The target was a chemotaxis response regulator from Cyanophyceae, a protein containing a CheY-like receiver domain and a methylesterase domain.

Target sequence, possibly a single domain: MAPTKVLIVEDSPVAMEVLQRLFKSTPEVEIVGTARNGQEALAMIPRLNPTVICTDFHMEPIDGLELTKQVMANYPRPILVLSNSVKADDTKNVFALLQAGASDIYPKPLGGEYAEYEAIKQKILSKIKLLSGMSVKARPLN

Starting minibinder: MKKKLTLKEYEKYKKISDKADIKSVKKYLKKNKLSDDKDKFNEVLGPLQQLKVMMRVADKIFKIEGDTIEPIDQEGYDMFVNFIEEILKDLKQ

Modelled complex:
Amino acid sequence: MAPTKVLIVEDSPVAMEVLQRLFKSTPEVEIVGTARNGQEALAMIPRLNPTVICTDFHMEPIDGLELTKQVMANYPRPILVLSNSVKADDTKNVFALLQAGASDIYPKPLGGEYAEYEAIKQKILSKIKLLSGMSVKARPLN
Amino acid sequence: MKKKLTLKEYEKYKKISDKADIKSVKKYLKKNKLSDDKDKFNEVLGPLQQLKVMMRVADKIFKIEGDTIEPIDQEGYDMFVNFIEEILKDLKQ
Repeated sequence: MAPTKVLIVEDSPVAMEVLQRLFKSTPEVEIVGTARNGQEALAMIPRLNPTVICTDFHMEPIDGLELTKQVMANYPRPILVLSNSVKADDTKNVFALLQAGASDIYPKPLGGEYAEYEAIKQKILSKIKLLSGMSVKARPLN
Repeated sequence: MKKKLTLKEYEKYKKISDKADIKSVKKYLKKNKLSDDKDKFNEVLGPLQQLKVMMRVADKIFKIEGDTIEPIDQEGYDMFVNFIEEILKDLKQ
């Protein structure tokens, strides 16, 4: 089977390194590019044609919500958003991301014990596989 | 006032969300005599995946007391109910 083409969008160098190691741990995934924010990601998507986009939420310029809106409007692809917050403000962000068309939201594989990391890693990989089988419809910006 | 979510409805939707995978979606399409072409499959799989995400945040916005649902965050609860109704409309089409 052809590997899933993933674009990683992450502004933290530490988190980017962790995500690259995570995705390189399996031949089922190919990292086709990395971007440090939504602006860089939007420029890359038409050229790289990723199957799945894996993005952080808090970034500048152009955060994960605006990236989601633009992708779903112009180059609809399954989007996995990684976030480690579950407070009330994060509930509003969850609903906003889902309304914009994000396919899934899940914790980053950072912090905690190694057993927690391994469990989160396996979940992220299984989510990428599930999302790679989806096609998503465009969501006009307005 | 927006519709309130009953415990029976919540448990039904939670069971539906647990089946958000490719195999279960194909079974749903066949059971309801719907086309299993790519467009209909994508119309069902996406909303079911989003429902699964919403179930993961439910304990931040309400709790279950006996056979009732008690909001912890009323604004979040209202948003949850509205969004789940939108997902269910998509699933019925």

All structures and outcomes here were computed, and none was confirmed by experiment.

Q50M, in the binder's third helix, lowered predicted affinity relative to the starting design. Gln50 had rested against the target's Leu98 and hydrogen-bonded to the backbone of Leu98 and Ala102. Methionine only grazed Leu98 and Arg139, and its lack of an amide to make those bonds probably explained the loss.

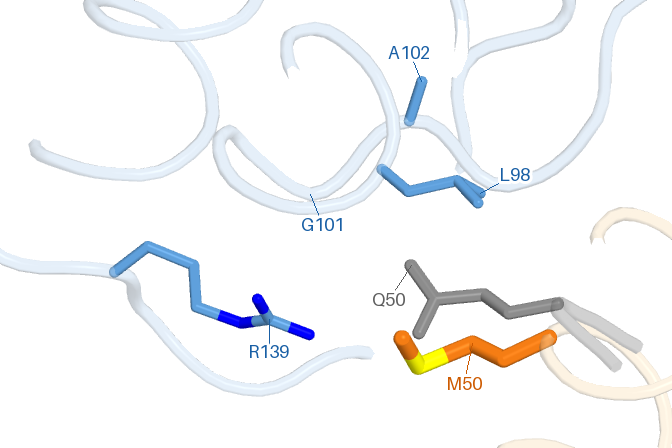
Q50M near the target's Leu98, Ala102 and Arg139, with the old side chain gray, the new one orange and target residues blue. Only one of the repeated predictions is pictured each time, with dashes for its possible hydrogen bonds; the description keeps to bonds found in a majority of the models.

Predicted affinity was lower with Q49R, one residue earlier. Gln49 had hydrogen-bonded to the target's Asp104. Arginine formed a salt bridge there and reached Leu130, but it also brought a positive charge close to the target's Lys127, which may have outweighed the gains.

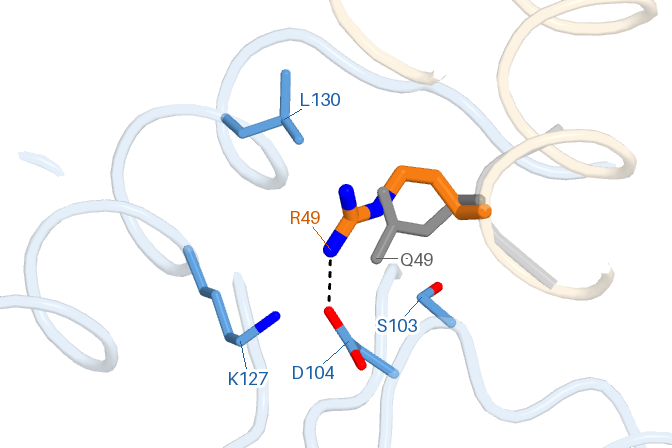
Q49R beside the target's Asp104, Lys127 and Leu130.

F83V, in the fourth helix, raised predicted affinity and became the incumbent. Phe83 had lain against the target's Leu98 and Gln99; valine kept both and added Phe95. The binder's Gln49 also gained contact with Leu130, Lys60 with Lys87, and Asp90 with Arg139 through a salt bridge, while its Val57 left Val94. The smaller side chain may have let the helices settle more favorably against the target.

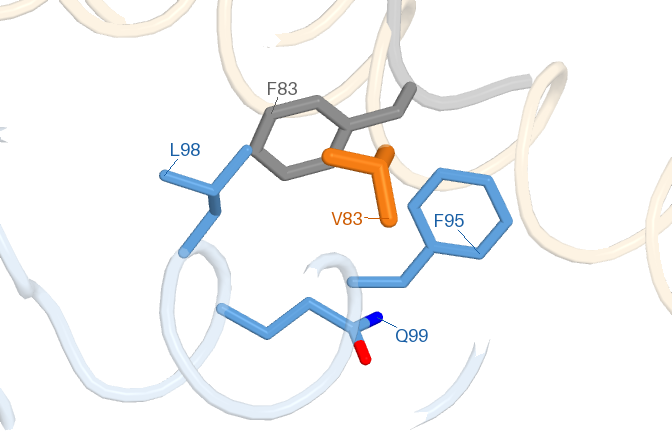
F83V with the target's Phe95, Leu98 and Gln99.

On that background, K60I gave lower predicted affinity. Lys60, in the third helix, had touched the target's Lys87 and Thr91, whereas isoleucine touched Ala88 and Thr91. A short, branched side chain may have been less suited to reaching Lys87, though the contact change was modest.

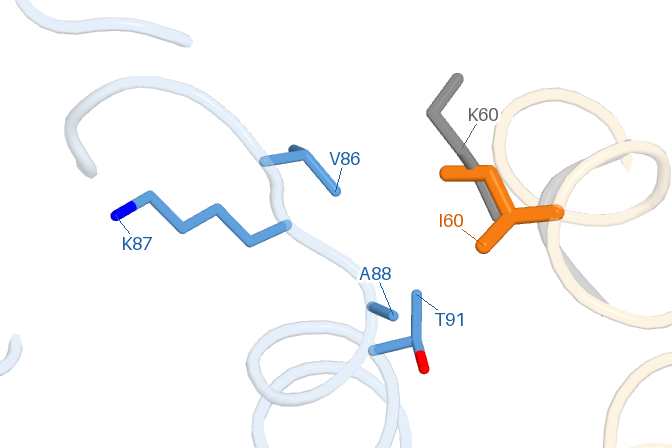
K60I near the target's Lys87, Ala88 and Thr91.

M54L left predicted affinity about level, and the incumbent stayed. Leucine covered the target's Phe95 and Leu98 as methionine had, suggesting that either hydrophobic side chain served this third-helix site. Nearby contacts shifted without net benefit: the binder gained Ile105 and Val94, while its Gln49, Lys60 and Met79 lost Leu130, Lys87 and Lys92, respectively.

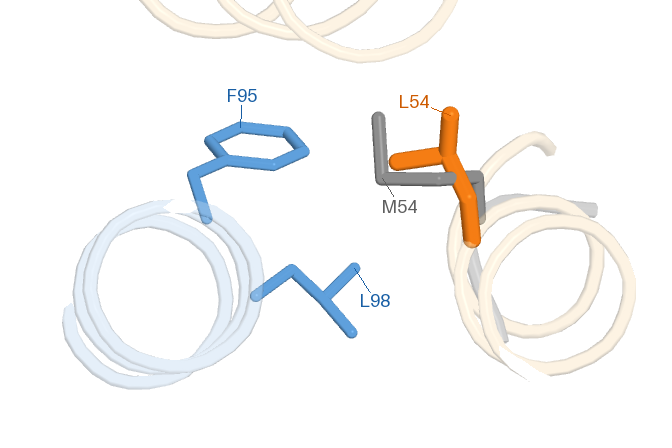
M54L against the target's Phe95 and Leu98.

With V53F, predicted affinity was far lower. Val53 had sat against the target's Leu98 and Asp104, in the middle of the third helix's binding face. The mutant could not be placed reliably on the target, so its contacts were unknown, but the ring was plausibly too large for the space.

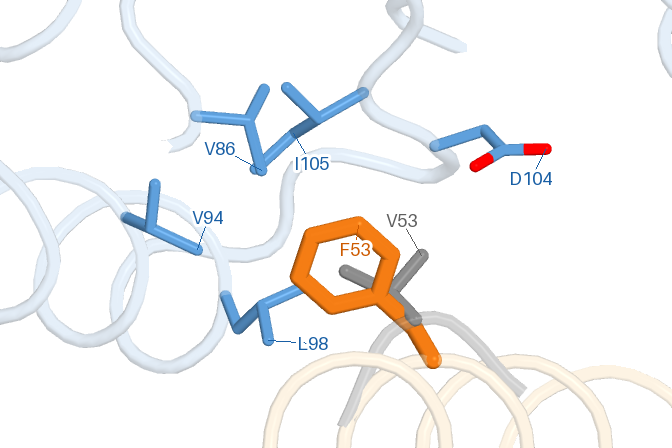
V53F among the target's Val94, Leu98, Asp104 and Ile105.

D90Y also brought a large drop in predicted affinity. Asp90, late in the fourth helix, had formed a salt bridge with the target's Arg139, and tyrosine found no lasting partner. The binder's Met79 moved onto Leu98 and Gln99, its Lys60 and Ile61 lost Lys87 and Thr91, and its Glu75 lost a salt bridge to Lys92. The acid may therefore have helped set the whole binder's position.

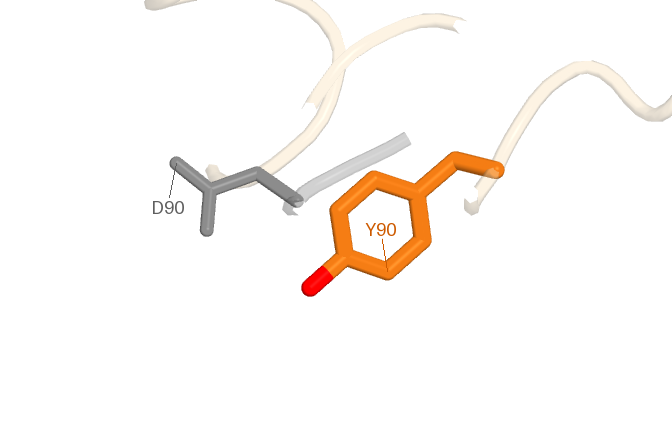
D90Y, with the old binder overlaid on the new pose and no target residue near enough to draw.

Predicted affinity was higher with E43Y, which joined F83V in the new incumbent. Glu43, early in the third helix, had made no persistent contact, whereas tyrosine lay along the target's Ser135, Val136 and Lys137. A broad ring covering this loop probably more than repaid the contacts lost between the binder's Asn42 and Met134 and between its Lys60 and Lys87.

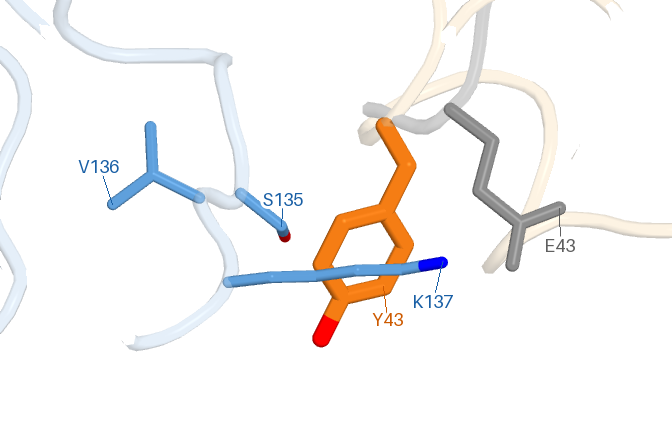
E43Y along the target's Ser135, Val136 and Lys137.

Against this incumbent, Q49V had lower predicted affinity. Gln49 now rested on the target's Leu130 and Met134, while valine touched only Asp104, apparently too short to reach the hydrophobic pair. A new hydrogen bond from the binder's Asn42 to Ser135 did not make up the difference.

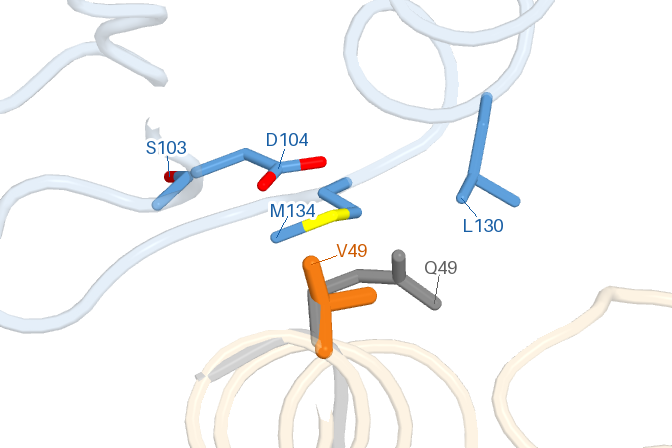
Q49V near the target's Asp104, Leu130 and Met134.

G76L made little difference to predicted affinity and was not kept. Gly76, in the fourth helix, had only skimmed the target's Phe95. Leucine reached Lys92, and the binder's Gln49 gained Asp104, but its Lys60 and Ile61 came away from Thr91, with Ile61 also leaving Phe95. The added bulk seemed to trade one set of contacts for another.

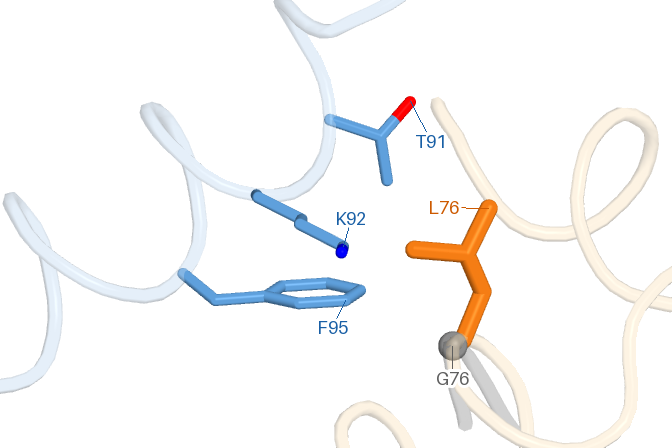
G76L beside the target's Thr91, Lys92 and Phe95.

Predicted affinity was essentially unchanged by K60Y, so lysine remained. In this incumbent, Lys60 hydrogen-bonded to the backbone of the target's Val86 and touched Thr91. Tyrosine gave up the bond but spread over Lys87, Ala88 and Thr91. Taken with the isoleucine mutant, this suggested that reach mattered more here than positive charge.

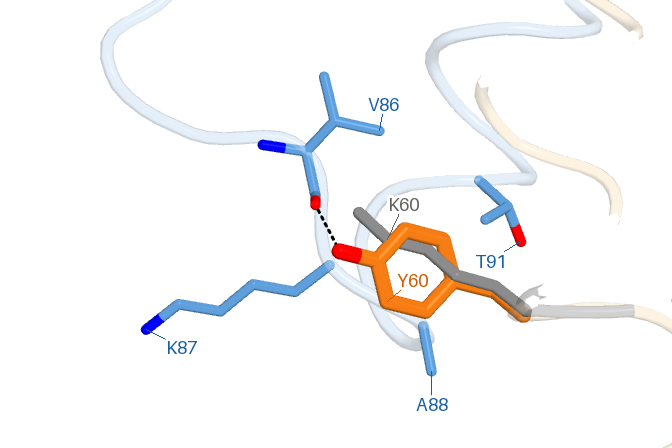
K60Y with the target's Val86, Lys87, Ala88 and Thr91.

Q49Y sharply lowered predicted affinity. Tyrosine kept glutamine's contact with the target's Leu130, lost Met134, and hydrogen-bonded to Asp104 and Lys127. Elsewhere, the binder's Val83 left Leu98, its Val57 gained Phe95, and its Asn42 exchanged a backbone-to-backbone bond with Ser135 for a different hydrogen bond. The new local bonds did not explain so large a fall; accommodating the ring may have disturbed the wider fit.

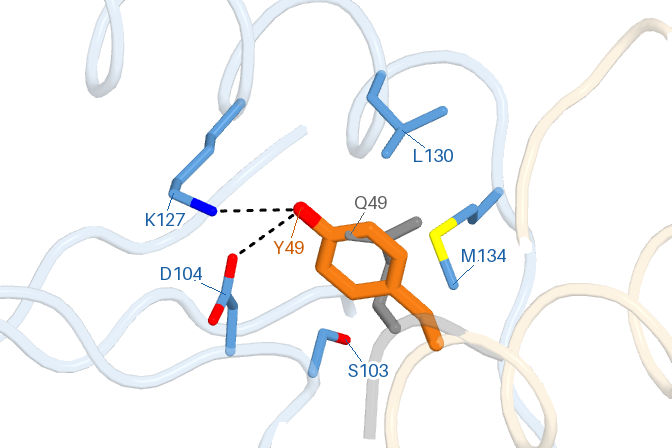
Q49Y among the target's Asp104, Lys127, Leu130 and Met134.

F80Y, in the fourth helix, had about the same predicted affinity as the incumbent and was not adopted. Both rings leaned on the target's Phe95, and the added hydroxyl found no target partner, consistent with the ring alone doing the work.

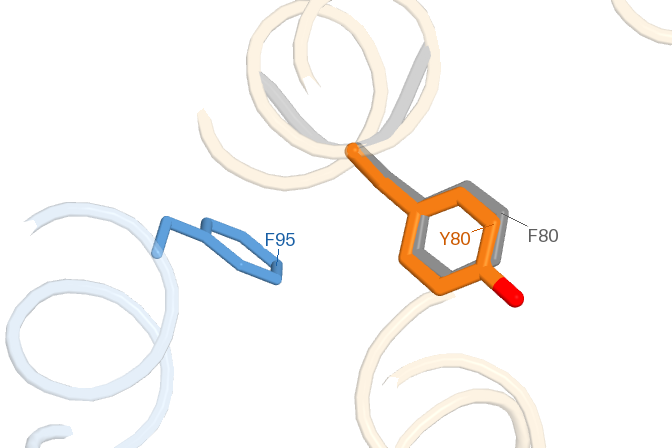
F80Y against the target's Phe95.

Predicted affinity fell steeply with Q50I. The mutant had no dependable modelled placement, so no new contacts could be read. Like methionine, isoleucine could not replace glutamine's hydrogen bonds to the target backbone at Leu98 and Ala102, and its branching close to the helix may have added a poor fit.

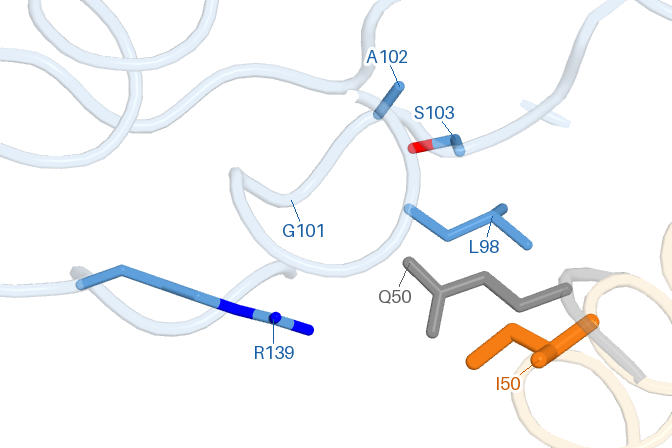
Q50I near the target's Leu98, Gly101 and Ala102.

Y43H gave lower predicted affinity than the incumbent. Of tyrosine's partners on the target, histidine kept Lys137 but lost Ser135 and Val136, and the binder's Gln49 also left Met134. The smaller, more polar ring apparently covered too little of the loop.

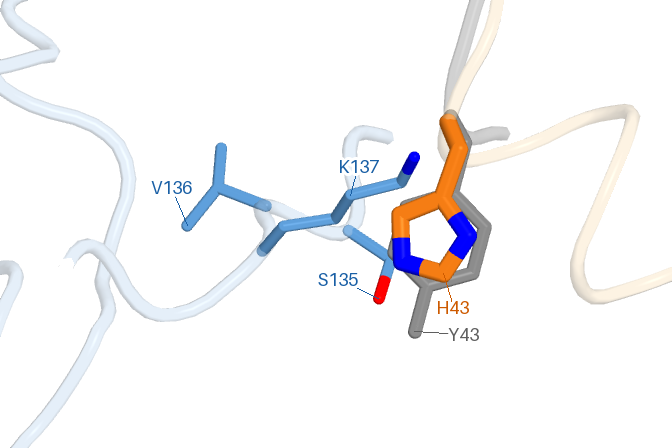
Y43H beside the target's Ser135, Val136 and Lys137.

The E75Y mutant had much lower predicted affinity. Glu75, in the fourth helix, had formed a salt bridge with the target's Lys92, whereas tyrosine turned to Phe95. The binder's Met79 lost Lys92 and its Val83 lost Phe95 and Leu98, although its Val57 gained Ala88 and its Asp90 paired with Lys137. As at position 90, replacing an acid with a ring seemed to shift the binder on the target.

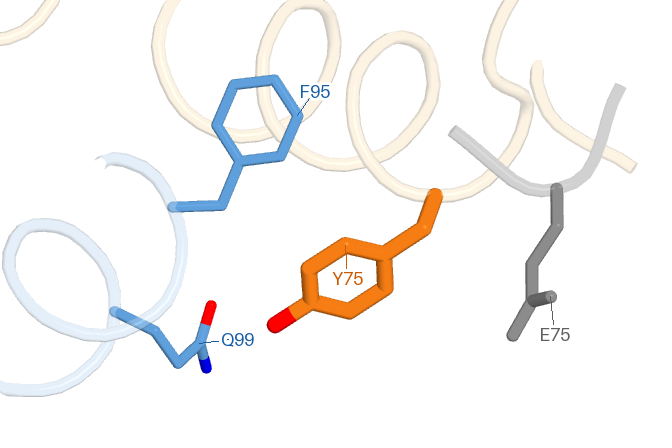
E75Y near the target's Phe95 and Gln99, with the old binder overlaid on the new pose.

N42K left predicted affinity roughly where it was and did not displace the incumbent. Lysine lost asparagine's close packing with the target's Ser135 but kept the bond between their backbones, which needs no particular side chain and probably accounted for the tolerance. The binder's Gln49 meanwhile moved from Leu130 to Asp104.

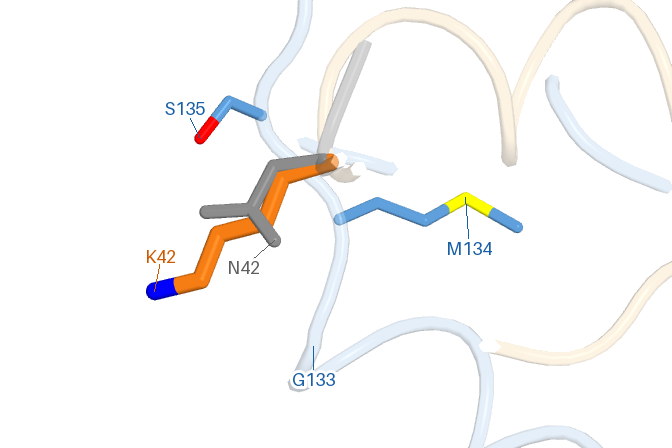
N42K beside the target's Gly133, Met134 and Ser135.

The best design overall was E43Y+F83V, with a confidently modelled interface and far higher predicted affinity than the starting design.

Final sequence: MKKKLTLKEYEKYKKISDKADIKSVKKYLKKNKLSDDKDKFNYVLGPLQQLKVMMRVADKIFKIEGDTIEPIDQEGYDMFVNVIEEILKDLKQ

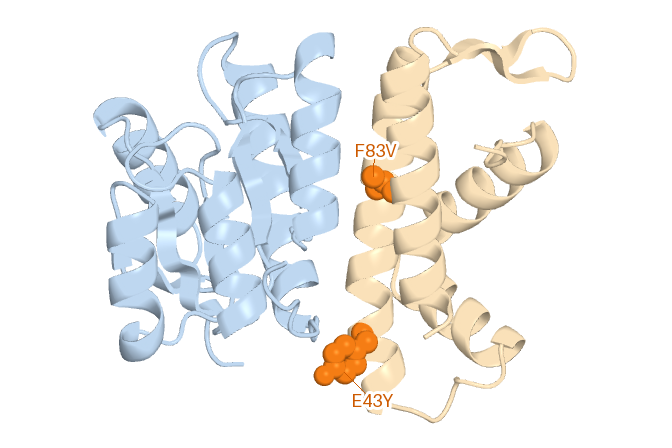
The final complex, with the target pale blue, the binder pale orange and the mutated side chains Tyr43 and Val83 as orange spheres.

The predictions favored a binder whose third and fourth helices covered the target's Phe95 and Leu98 with hydrophobic side chains of suitable size. That meant valine over phenylalanine at binder positions 53 and 83, methionine or leucine at 54, and phenylalanine or tyrosine at 80. The binder's Ile61 and Met79 also lined this patch, but were never varied.

Around it, the favored design kept Gln50 bonded to the target backbone at Leu98 and Ala102, and Glu75 and Asp90 paired with the target's Lys92 and Arg139. Its Arg56, also never varied, formed a salt bridge with Asp104 and a hydrogen bond to the Ile105 backbone. At binder position 49, facing Leu130 and Met134, glutamine outperformed arginine, valine and tyrosine. At 43, tyrosine covered the target loop from Ser135 to Lys137 better than glutamate or histidine. Position 60 accepted lysine or tyrosine, and 42 and 76 each tolerated the substitution tried.

The predictions argued against large rings at binder positions 49 and 53, hydrophobic replacements for Gln50, isoleucine at 60, and trading either salt-bridging acid for tyrosine. Added bulk paid off where an idle side chain could reach more of the target while leaving the main anchors in place.